Side-chain replacements in an antibody Fv against a 4'-phosphopantetheinyl transferase domain

The target is a 4'-phosphopantetheinyl transferase domain-containing protein from a hydrothermal vent metagenome: MIQGLGIAVVDLPRFREVMDRRGERFLGRIFTKGEIEYCLTQRRPADHFGARYCAKLSYMKARGVFVPFKKIEVVRDAVGRPALKVLGYDETEVSVTMSHDGDIALAETLIITE

The starting Fv, numbered sequentially along each chain, is: VH: EVKLLESGPGLVQPSQTLSLTCTVSGFSLTESRLSWVRQPPGKGLEWIAAIYTDGSTKYNSALKSRLSINRDTSKSQVFLKMNSLQTEDTAIYFCTRYDSSTGRIYWGPGTMVTVSS VL: DIQMTQSPPSLSASLGDKVTITCQASQDVWLLLAWYQQKPGKAPRQLIRYAKILELGTPSRFSGSGSGRDFSFSISNVASEDIASYYCLQRDSGWTFGAGTKLEIK

Folding the sequences together gives this model.
Amino acid sequence: MIQGLGIAVVDLPRFREVMDRRGERFLGRIFTKGEIEYCLTQRRPADHFGARYCAKLSYMKARGVFVPFKKIEVVRDAVGRPALKVLGYDETEVSVTMSHDGDIALAETLIITE
Amino acid sequence: EVKLLESGPGLVQPSQTLSLTCTVSGFSLTESRLSWVRQPPGKGLEWIAAIYTDGSTKYNSALKSRLSINRDTSKSQVFLKMNSLQTEDTAIYFCTRYDSSTGRIYWGPGTMVTVSS
Amino acid sequence: DIQMTQSPPSLSASLGDKVTITCQASQDVWLLLAWYQQKPGKAPRQLIRYAKILELGTPSRFSGSGSGRDFSFSISNVASEDIASYYCLQRDSGWTFGAGTKLEIK
Repeated sequence: MIQGLGIAVVDLPRFREVMDRRGERFLGRIFTKGEIEYCLTQRRPADHFGARYCAKLSYMKARGVFVPFKKIEVVRDAVGRPALKVLGYDETEVSVTMSHDGDIALAETLIITE
Repeated sequence: EVKLLESGPGLVQPSQTLSLTCTVSGFSLTESRLSWVRQPPGKGLEWIAAIYTDGSTKYNSALKSRLSINRDTSKSQVFLKMNSLQTEDTAIYFCTRYDSSTGRIYWGPGTMVTVSS
Repeated sequence: DIQMTQSPPSLSASLGDKVTITCQASQDVWLLLAWYQQKPGKAPRQLIRYAKILELGTPSRFSGSGSGRDFSFSISNVASEDIASYYCLQRDSGWTFGAGTKLEIK
């Protein structure tokens, strides 16, 4: 049974502009240590940060409430697929997908119950 | 294909105004932060000024009263002006690009400016 | 303004040595620290970004560590091509370079 569905789209050039205006320390306010370590090893770290920002927004839309960004962590499972880990909240029925290409990041979060 | 090329007067007299141009190619000035960095002969690197993607500016506090950084995005050029030149302003002046998407910093070859009477 | 205290100002090493250079920031700069190599007559080259991430083409014998205020840069197995000046750069607020370290081979 679907409890919530959220979709978000992020304009990556605009996300990069926000990073530049606020300074890169902004990343430490939004992303967990694990997310930062993963993204910084990628060829285009800013796009991976933008995609994760998008995933966190899609989760908030699926929940219908604001959740502090650092309480939501985008992780990778054993086969490299994205998943959400919500700190201090045991959420077992959340599915996320995310993609980025060119100037756009897209993410969708589905919350289901058995 | 990212290129930065500084141009300037070479030799300038004390009290005059320095005007430097950085001409860029392979990226848009609205997508990258540009900075000027100088290096006096035999000494270390000193950051001077930056212009951000939104056109806002930041200056080295010790030099701020003498500095102006501007850009012309349609000509792919960034300009540095420094008033009231002194002999200690003799340095190689570098233009740099910070690419926020990759975190990389690109440097031009630099242009030598000598302030001498 | 953020000040960067880099030490030592110069190092003399034998081939194959390990050398370490340190930088201390006057305030917390998080991970926004880079390490540069500059050979005589050349523009600086970034070797490490975000304190410890090697740039593409930087040999694995180079490493960086630290966060916040205290950072170190090491070259293991020093080679003749490593003769250069090395600088740290903080870019959290404005840019501040360390004073530099000249590396010489005995």

Nothing here rests on measurement; all structures and effects on binding are predicted.

Round 1 replaces Y with D at VH position 52, which grazes target D20, and L with Y at VL position 32, which packs against target E24. Carrying both, the binder is predicted to be far weaker than the baseline, the starting design. No reliable pose emerges. An aspartate near target D20 may be repelled, and tyrosine may be too large for the leucine's place.

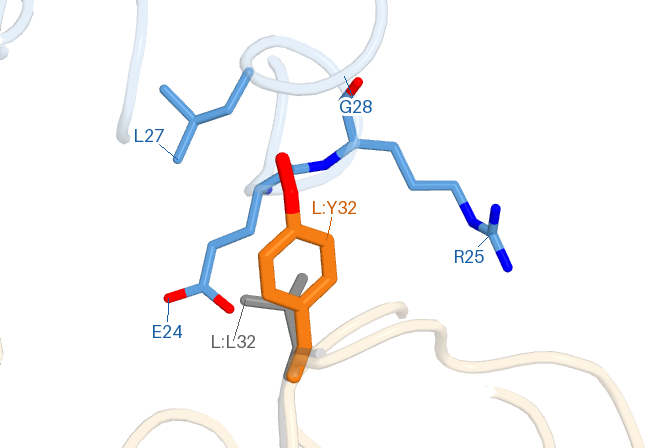
VL L to Y at position 32 beside target E24, R25, L27 and G28, with the old side chain gray, the new one orange and target residues blue. Only one of the repeated predictions is pictured each time, with dashes for its possible hydrogen bonds; some don't hold up in repeat predictions, and the text doesn't count them.

Round 2 changes S to K at VH position 101 and L to W at VL position 31. The serine's backbone hydrogen-bonds to that of target A46, and the leucine brushes target I36 and L40. Predicted binding deteriorates sharply, and the complex cannot be placed with confidence. Both side chains grow, so crowding is plausible, and the lysine may also be repelled by target R16 and R44.

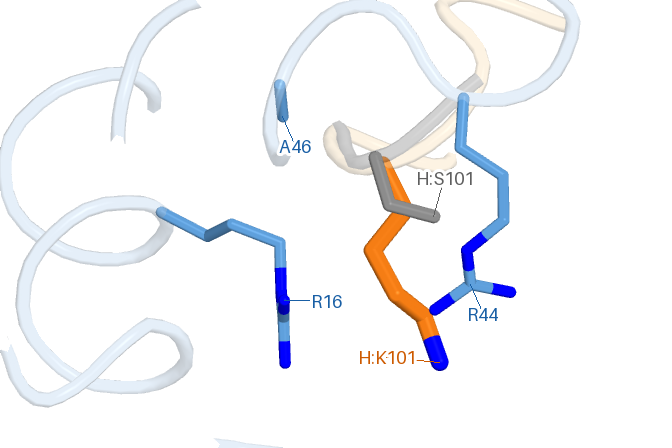
VH S to K at position 101, with target R16, R44 and A46.

Round 3 brings R to Y at VH position 33, R to I at VL position 49 and R to Y at VL position 91. VH R33 and VL R91 form salt bridges with target D20 and E24 respectively, while VL R49 lightly touches target L40 and Q42. Computed binding strength seems far lower than the baseline's. The pose is uncertain, but neutral side chains cannot supply either salt bridge, a likely cost.

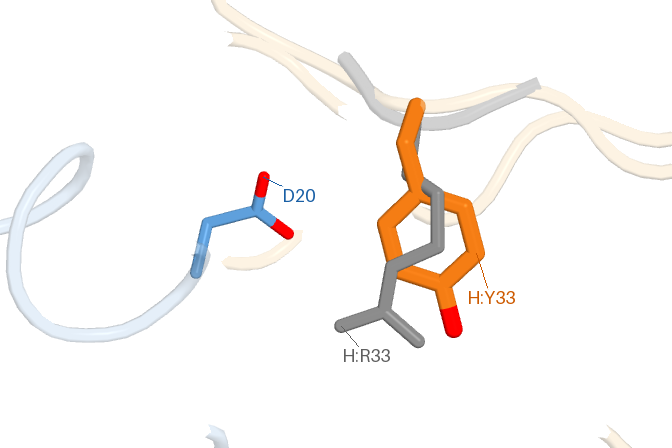
VH R to Y at position 33 near target D20, with the variant laid onto the earlier design's pose.

Round 4 alters VL with V to H at position 29, R to K at 49 and D to I at 92. VL V29 grazes target R25, VL R49 skims target L40 and Q42, and VL D92 makes a salt bridge with target R25. Set against the baseline, the variant is a much weaker binder in the model and has no dependable pose. Losing the charge opposite target R25 is a reasonable suspect, though the other replacements may contribute.

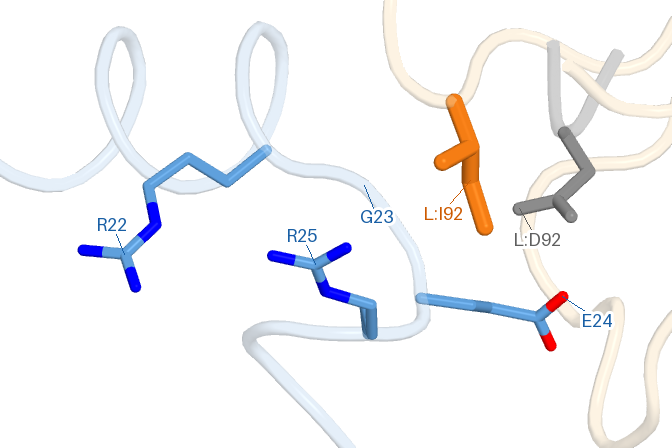
VL D to I at position 92, with target R22, G23, E24 and R25.

Round 5 stays in VL, with K to N at position 52, I to L at 53 and D to Y at 92. The lysine barely reaches target E37, the isoleucine rests on target L40, and the aspartate pairs with target R25. With these replacements the binder is expected to be far weaker than the baseline. Its placement is unresolved. Tyrosine can stack against arginine, but that may be a poor substitute for an opposite charge.

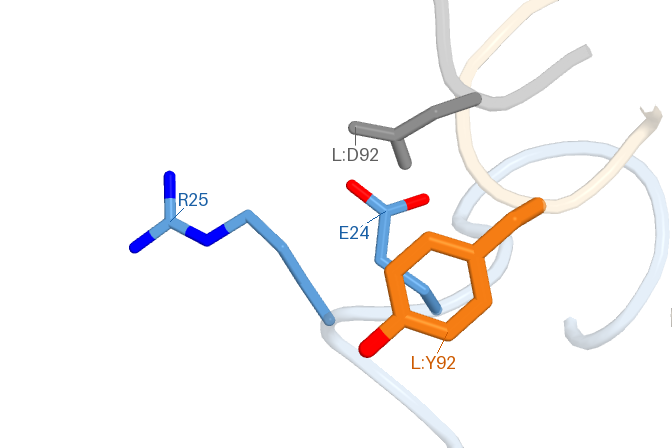
VL D to Y at position 92, with target E24 and R25.

Round 6 combines S to Y at VH position 101, R to Y at VL position 91 and D to R at VL position 92. The old residues provide the backbone bond to target A46 and salt bridges to target E24 and R25, respectively. Modelled binding deteriorates greatly, again without a trustworthy pose. Both salt bridges are given up, and the new arginine would face a like charge, which could be enough to explain the loss.

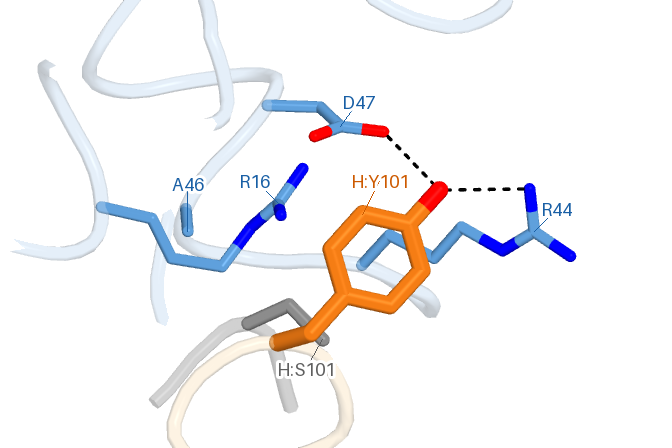
VH S to Y at position 101, with target R16, R44, A46 and D47.

Round 7 makes T to H at VH position 53 and D to W at VL position 92. The threonine hydrogen-bonds to target D20, partly through its backbone, and the aspartate is the partner of target R25. Predicted binding strength falls far below the baseline's, and no convincing pose is found. Every variant so far without VL D92 has fared badly, which suggests that its charge matters, although it has never been replaced alone.

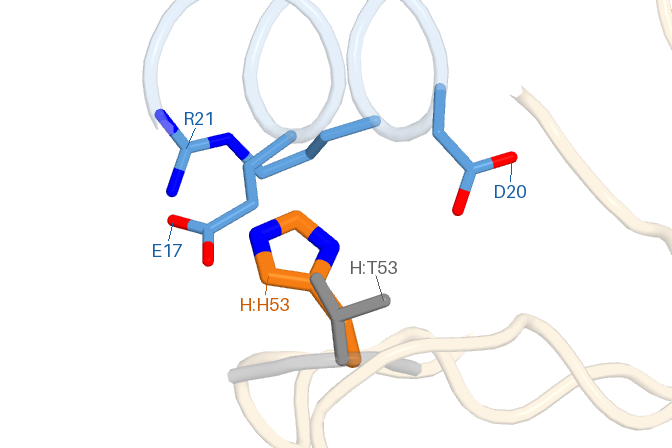
VH T to H at position 53, with target E17, D20 and R21.

Round 8 introduces S to A at VH position 100, L to I at VL position 31 and I to Y at VL position 53. The serine grazes target R16, M19 and A46, the leucine grazes target I36 and L40, and the isoleucine packs on target L40. The variant is a stronger predicted binder, and it becomes the baseline with all three replacements.

VL Y53 now covers target T41 as well as L40. VH A100 adds a faint touch on target D20, and VL I31 keeps the leucine's light contacts. The broader aromatic surface on the target helix may account for the gain, which comes even though VH T53 loses its hydrogen bonds to target D20 and VH Y98 stops packing on target E24.

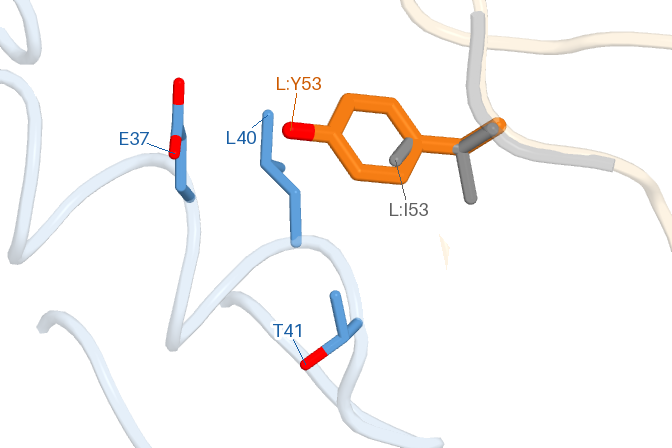
VL I to Y at position 53, with target E37, L40 and T41.

Round 9 tries Y to T at VH position 98 and L to D at VL position 32. Both old residues meet target E24, the tyrosine by a hydrogen bond and the leucine by packing. Carrying this pair, the binder is predicted to be weaker than the baseline. VH T98 makes no lasting contact, VL D32 sits close to target E24, and the salt bridge from VH D54 to target R21 disappears. Repulsion between neighboring carboxylates is a likely cause, perhaps compounded by removal of the ring.

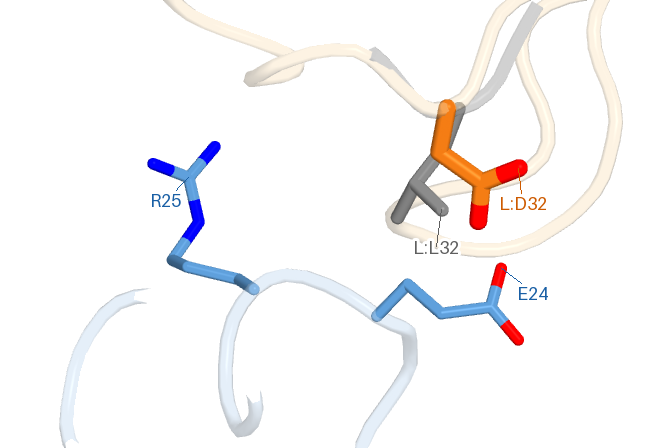
VL L to D at position 32, with target E24 and R25.

Round 10 changes T to Q at VH position 102, which skims target R43, R44 and P45, and Y to L at VL position 53, which lies on target L40 and T41. Computed binding deteriorates steeply. VH Q102 remains peripheral, while VL L53 packs against target E37 and leaves L40 and T41. VH S101 also loses a hydrogen bond to target R44. Leucine may fit this helix surface poorly, in keeping with round 5, though neither round isolates it.

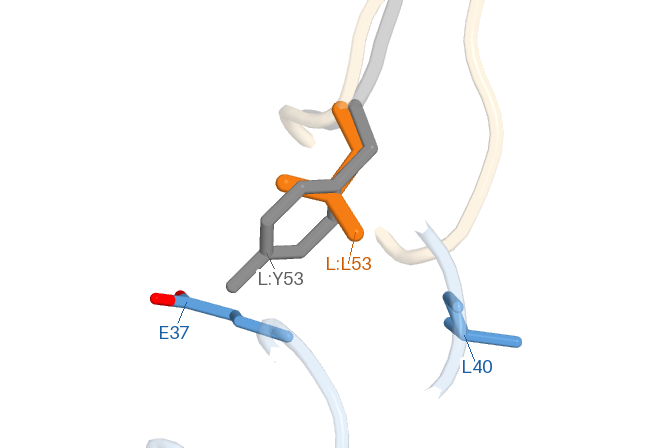
VL Y to L at position 53 near target E37 and L40, with the old binder laid onto the new pose.

Round 11 makes two VH replacements, Y to F at position 98 and S to A at 101. The tyrosine hydrogen-bonds to target E24. The serine packs on target R16, hydrogen-bonds to target R44 and holds the backbone bond to target A46. Predicted binding strength is higher than the baseline's, and both replacements are carried forward.

VH F98 packs against target D20, VH A101 keeps the backbone bond, and VL W30 gains packing on target E24. The two hydroxyls therefore appear dispensable. Burying a hydroxyl costs its interactions with water, and these hydrogen bonds may not have repaid that cost.

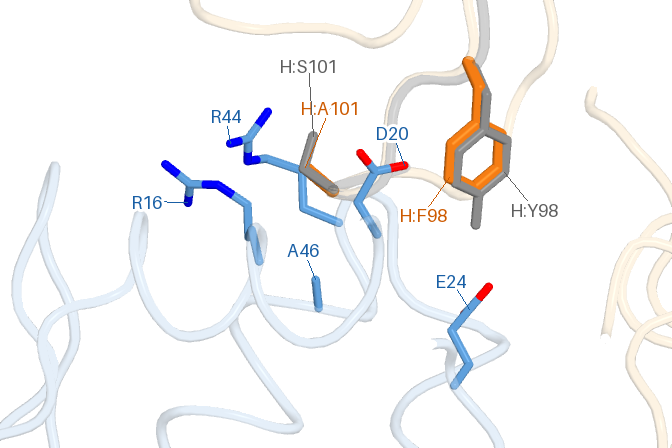
VH S to A at position 101 and Y to F at 98, with target R16, D20, E24, R44 and A46.

Round 12 replaces S with E at VH position 56 and R with Y at VH position 104. The serine hydrogen-bonds to target R21, and the arginine has no consistent target contact. Set against the baseline, the variant is a stronger binder in the model and takes its place.

Neither new residue steadily touches the target, so direct contacts do not explain the gain. Elsewhere, VL R49 now hydrogen-bonds to the backbone of target Q42 and packs on target P45. An unfavorable approach of VH D54 to target E17 disappears, as does some packing on target D20 and E24. A small shift in the pose may be responsible.

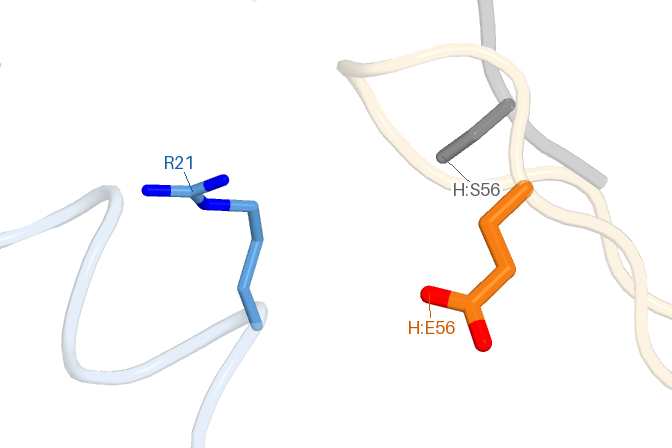
VH S to E at position 56, with target R21.

Round 13 changes A to F at VH position 100 and A to G at VH position 101. Both alanines now pack on target R16, and the second keeps its backbone bond to target A46. With these replacements the binder is expected to be weaker than the baseline. VH F100 reaches target R16, M19 and E24, while VH G101 retains the backbone bond but loses the packing. The wider contact brings no net benefit, possibly because the ring strains the loop or glycine loosens it.

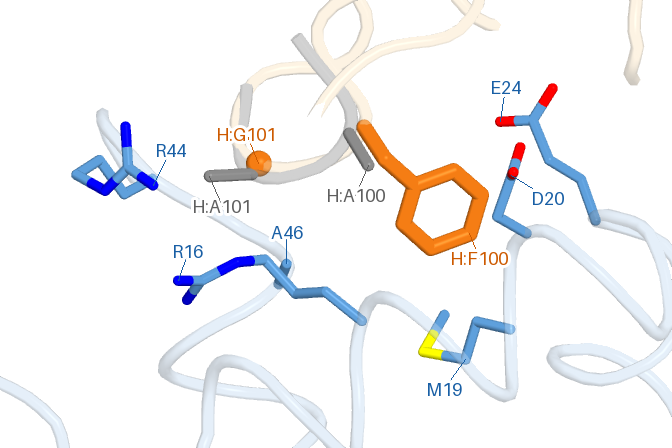
VH A to F at position 100 and A to G at 101, with target R16, M19, D20, E24, R44 and A46.

Round 14 combines F to L at VH position 98, V to P at VL position 29 and R to H at VL position 91. In this baseline the phenylalanine only brushes target D20 and E24, the valine grazes target R25, and the arginine forms a salt bridge with target E24. Predicted binding deteriorates severely, leaving no credible pose. Histidine, shorter and mostly neutral, probably cannot sustain that bridge, and proline may distort its loop.

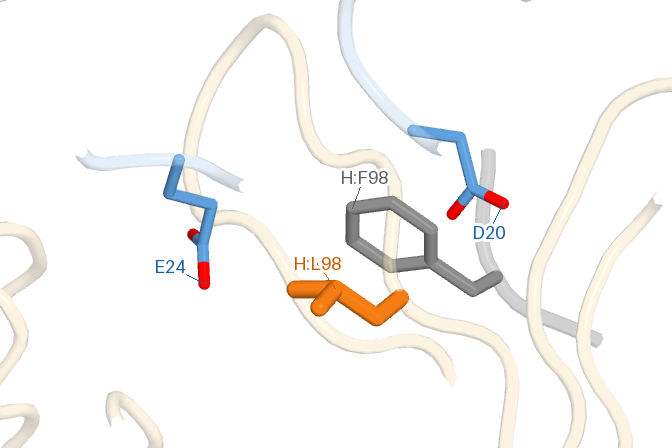
VH F to L at position 98, with target D20 and E24.

Round 15 brings D to Y at VH position 54, W to H at VL position 30 and R to V at VL position 49. The aspartate pairs with target R21, the tryptophan lies across target R25, L27, G28 and I36, and the arginine engages target Q42 and P45. Modelled binding strength is far below the baseline's, and the pose is undetermined. The variant probably surrenders a salt bridge, a broad packing surface and a hydrogen bond together.

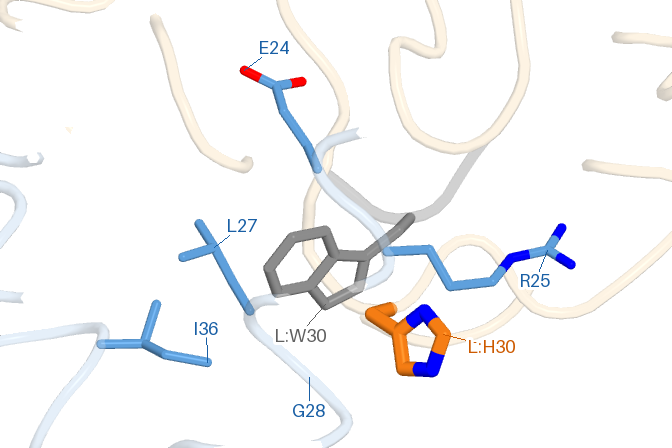
VL W to H at position 30, with target E24, R25, L27, G28 and I36.

The best design is that of round 12, which carries VH E56, F98, A100, A101 and Y104 and VL I31 and Y53. It has a confidently modelled interface and is predicted to bind far better than the start. Its sequence is: VH: EVKLLESGPGLVQPSQTLSLTCTVSGFSLTESRLSWVRQPPGKGLEWIAAIYTDGETKYNSALKSRLSINRDTSKSQVFLKMNSLQTEDTAIYFCTRFDAATGYIYWGPGTMVTVSS VL: DIQMTQSPPSLSASLGDKVTITCQASQDVWILLAWYQQKPGKAPRQLIRYAKYLELGTPSRFSGSGSGRDFSFSISNVASEDIASYYCLQRDSGWTFGAGTKLEIK

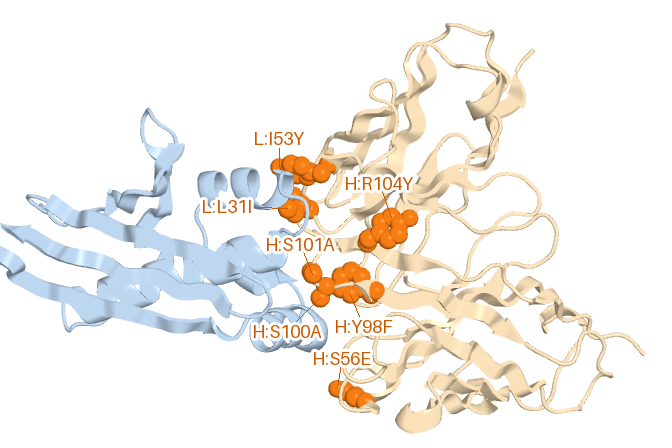
The whole final complex, with the target pale blue, the binder pale orange and side chains that differ from the start as orange spheres.

The predictions favor a binder that answers the target's charged helical residues with opposite charges: VH R33 for target D20, VH D54 for target R21, VL R91 for target E24, and VL D28 and D92 for target R25. Around target E24 they favor neutral packing from VL L32 and a hydrogen bond from VL Y50.

They also favor aromatic side chains at VL position 30, over target L27, G28 and I36, and at VL position 53, over target L40 and T41. Arginine suits VL position 49, beside target Q42 and P45. Small alanines suit VH positions 100 and 101, against target R16 and with a backbone bond to target A46, while phenylalanine is the preferred residue tried at VH position 98.

The changes to avoid, on these predictions, are removing salt bridges, placing an acid beside target E24, shrinking the aromatic contacts and adding bulk at VH positions 100 and 101. Because every round changes several residues, each preference for a single position remains an inference.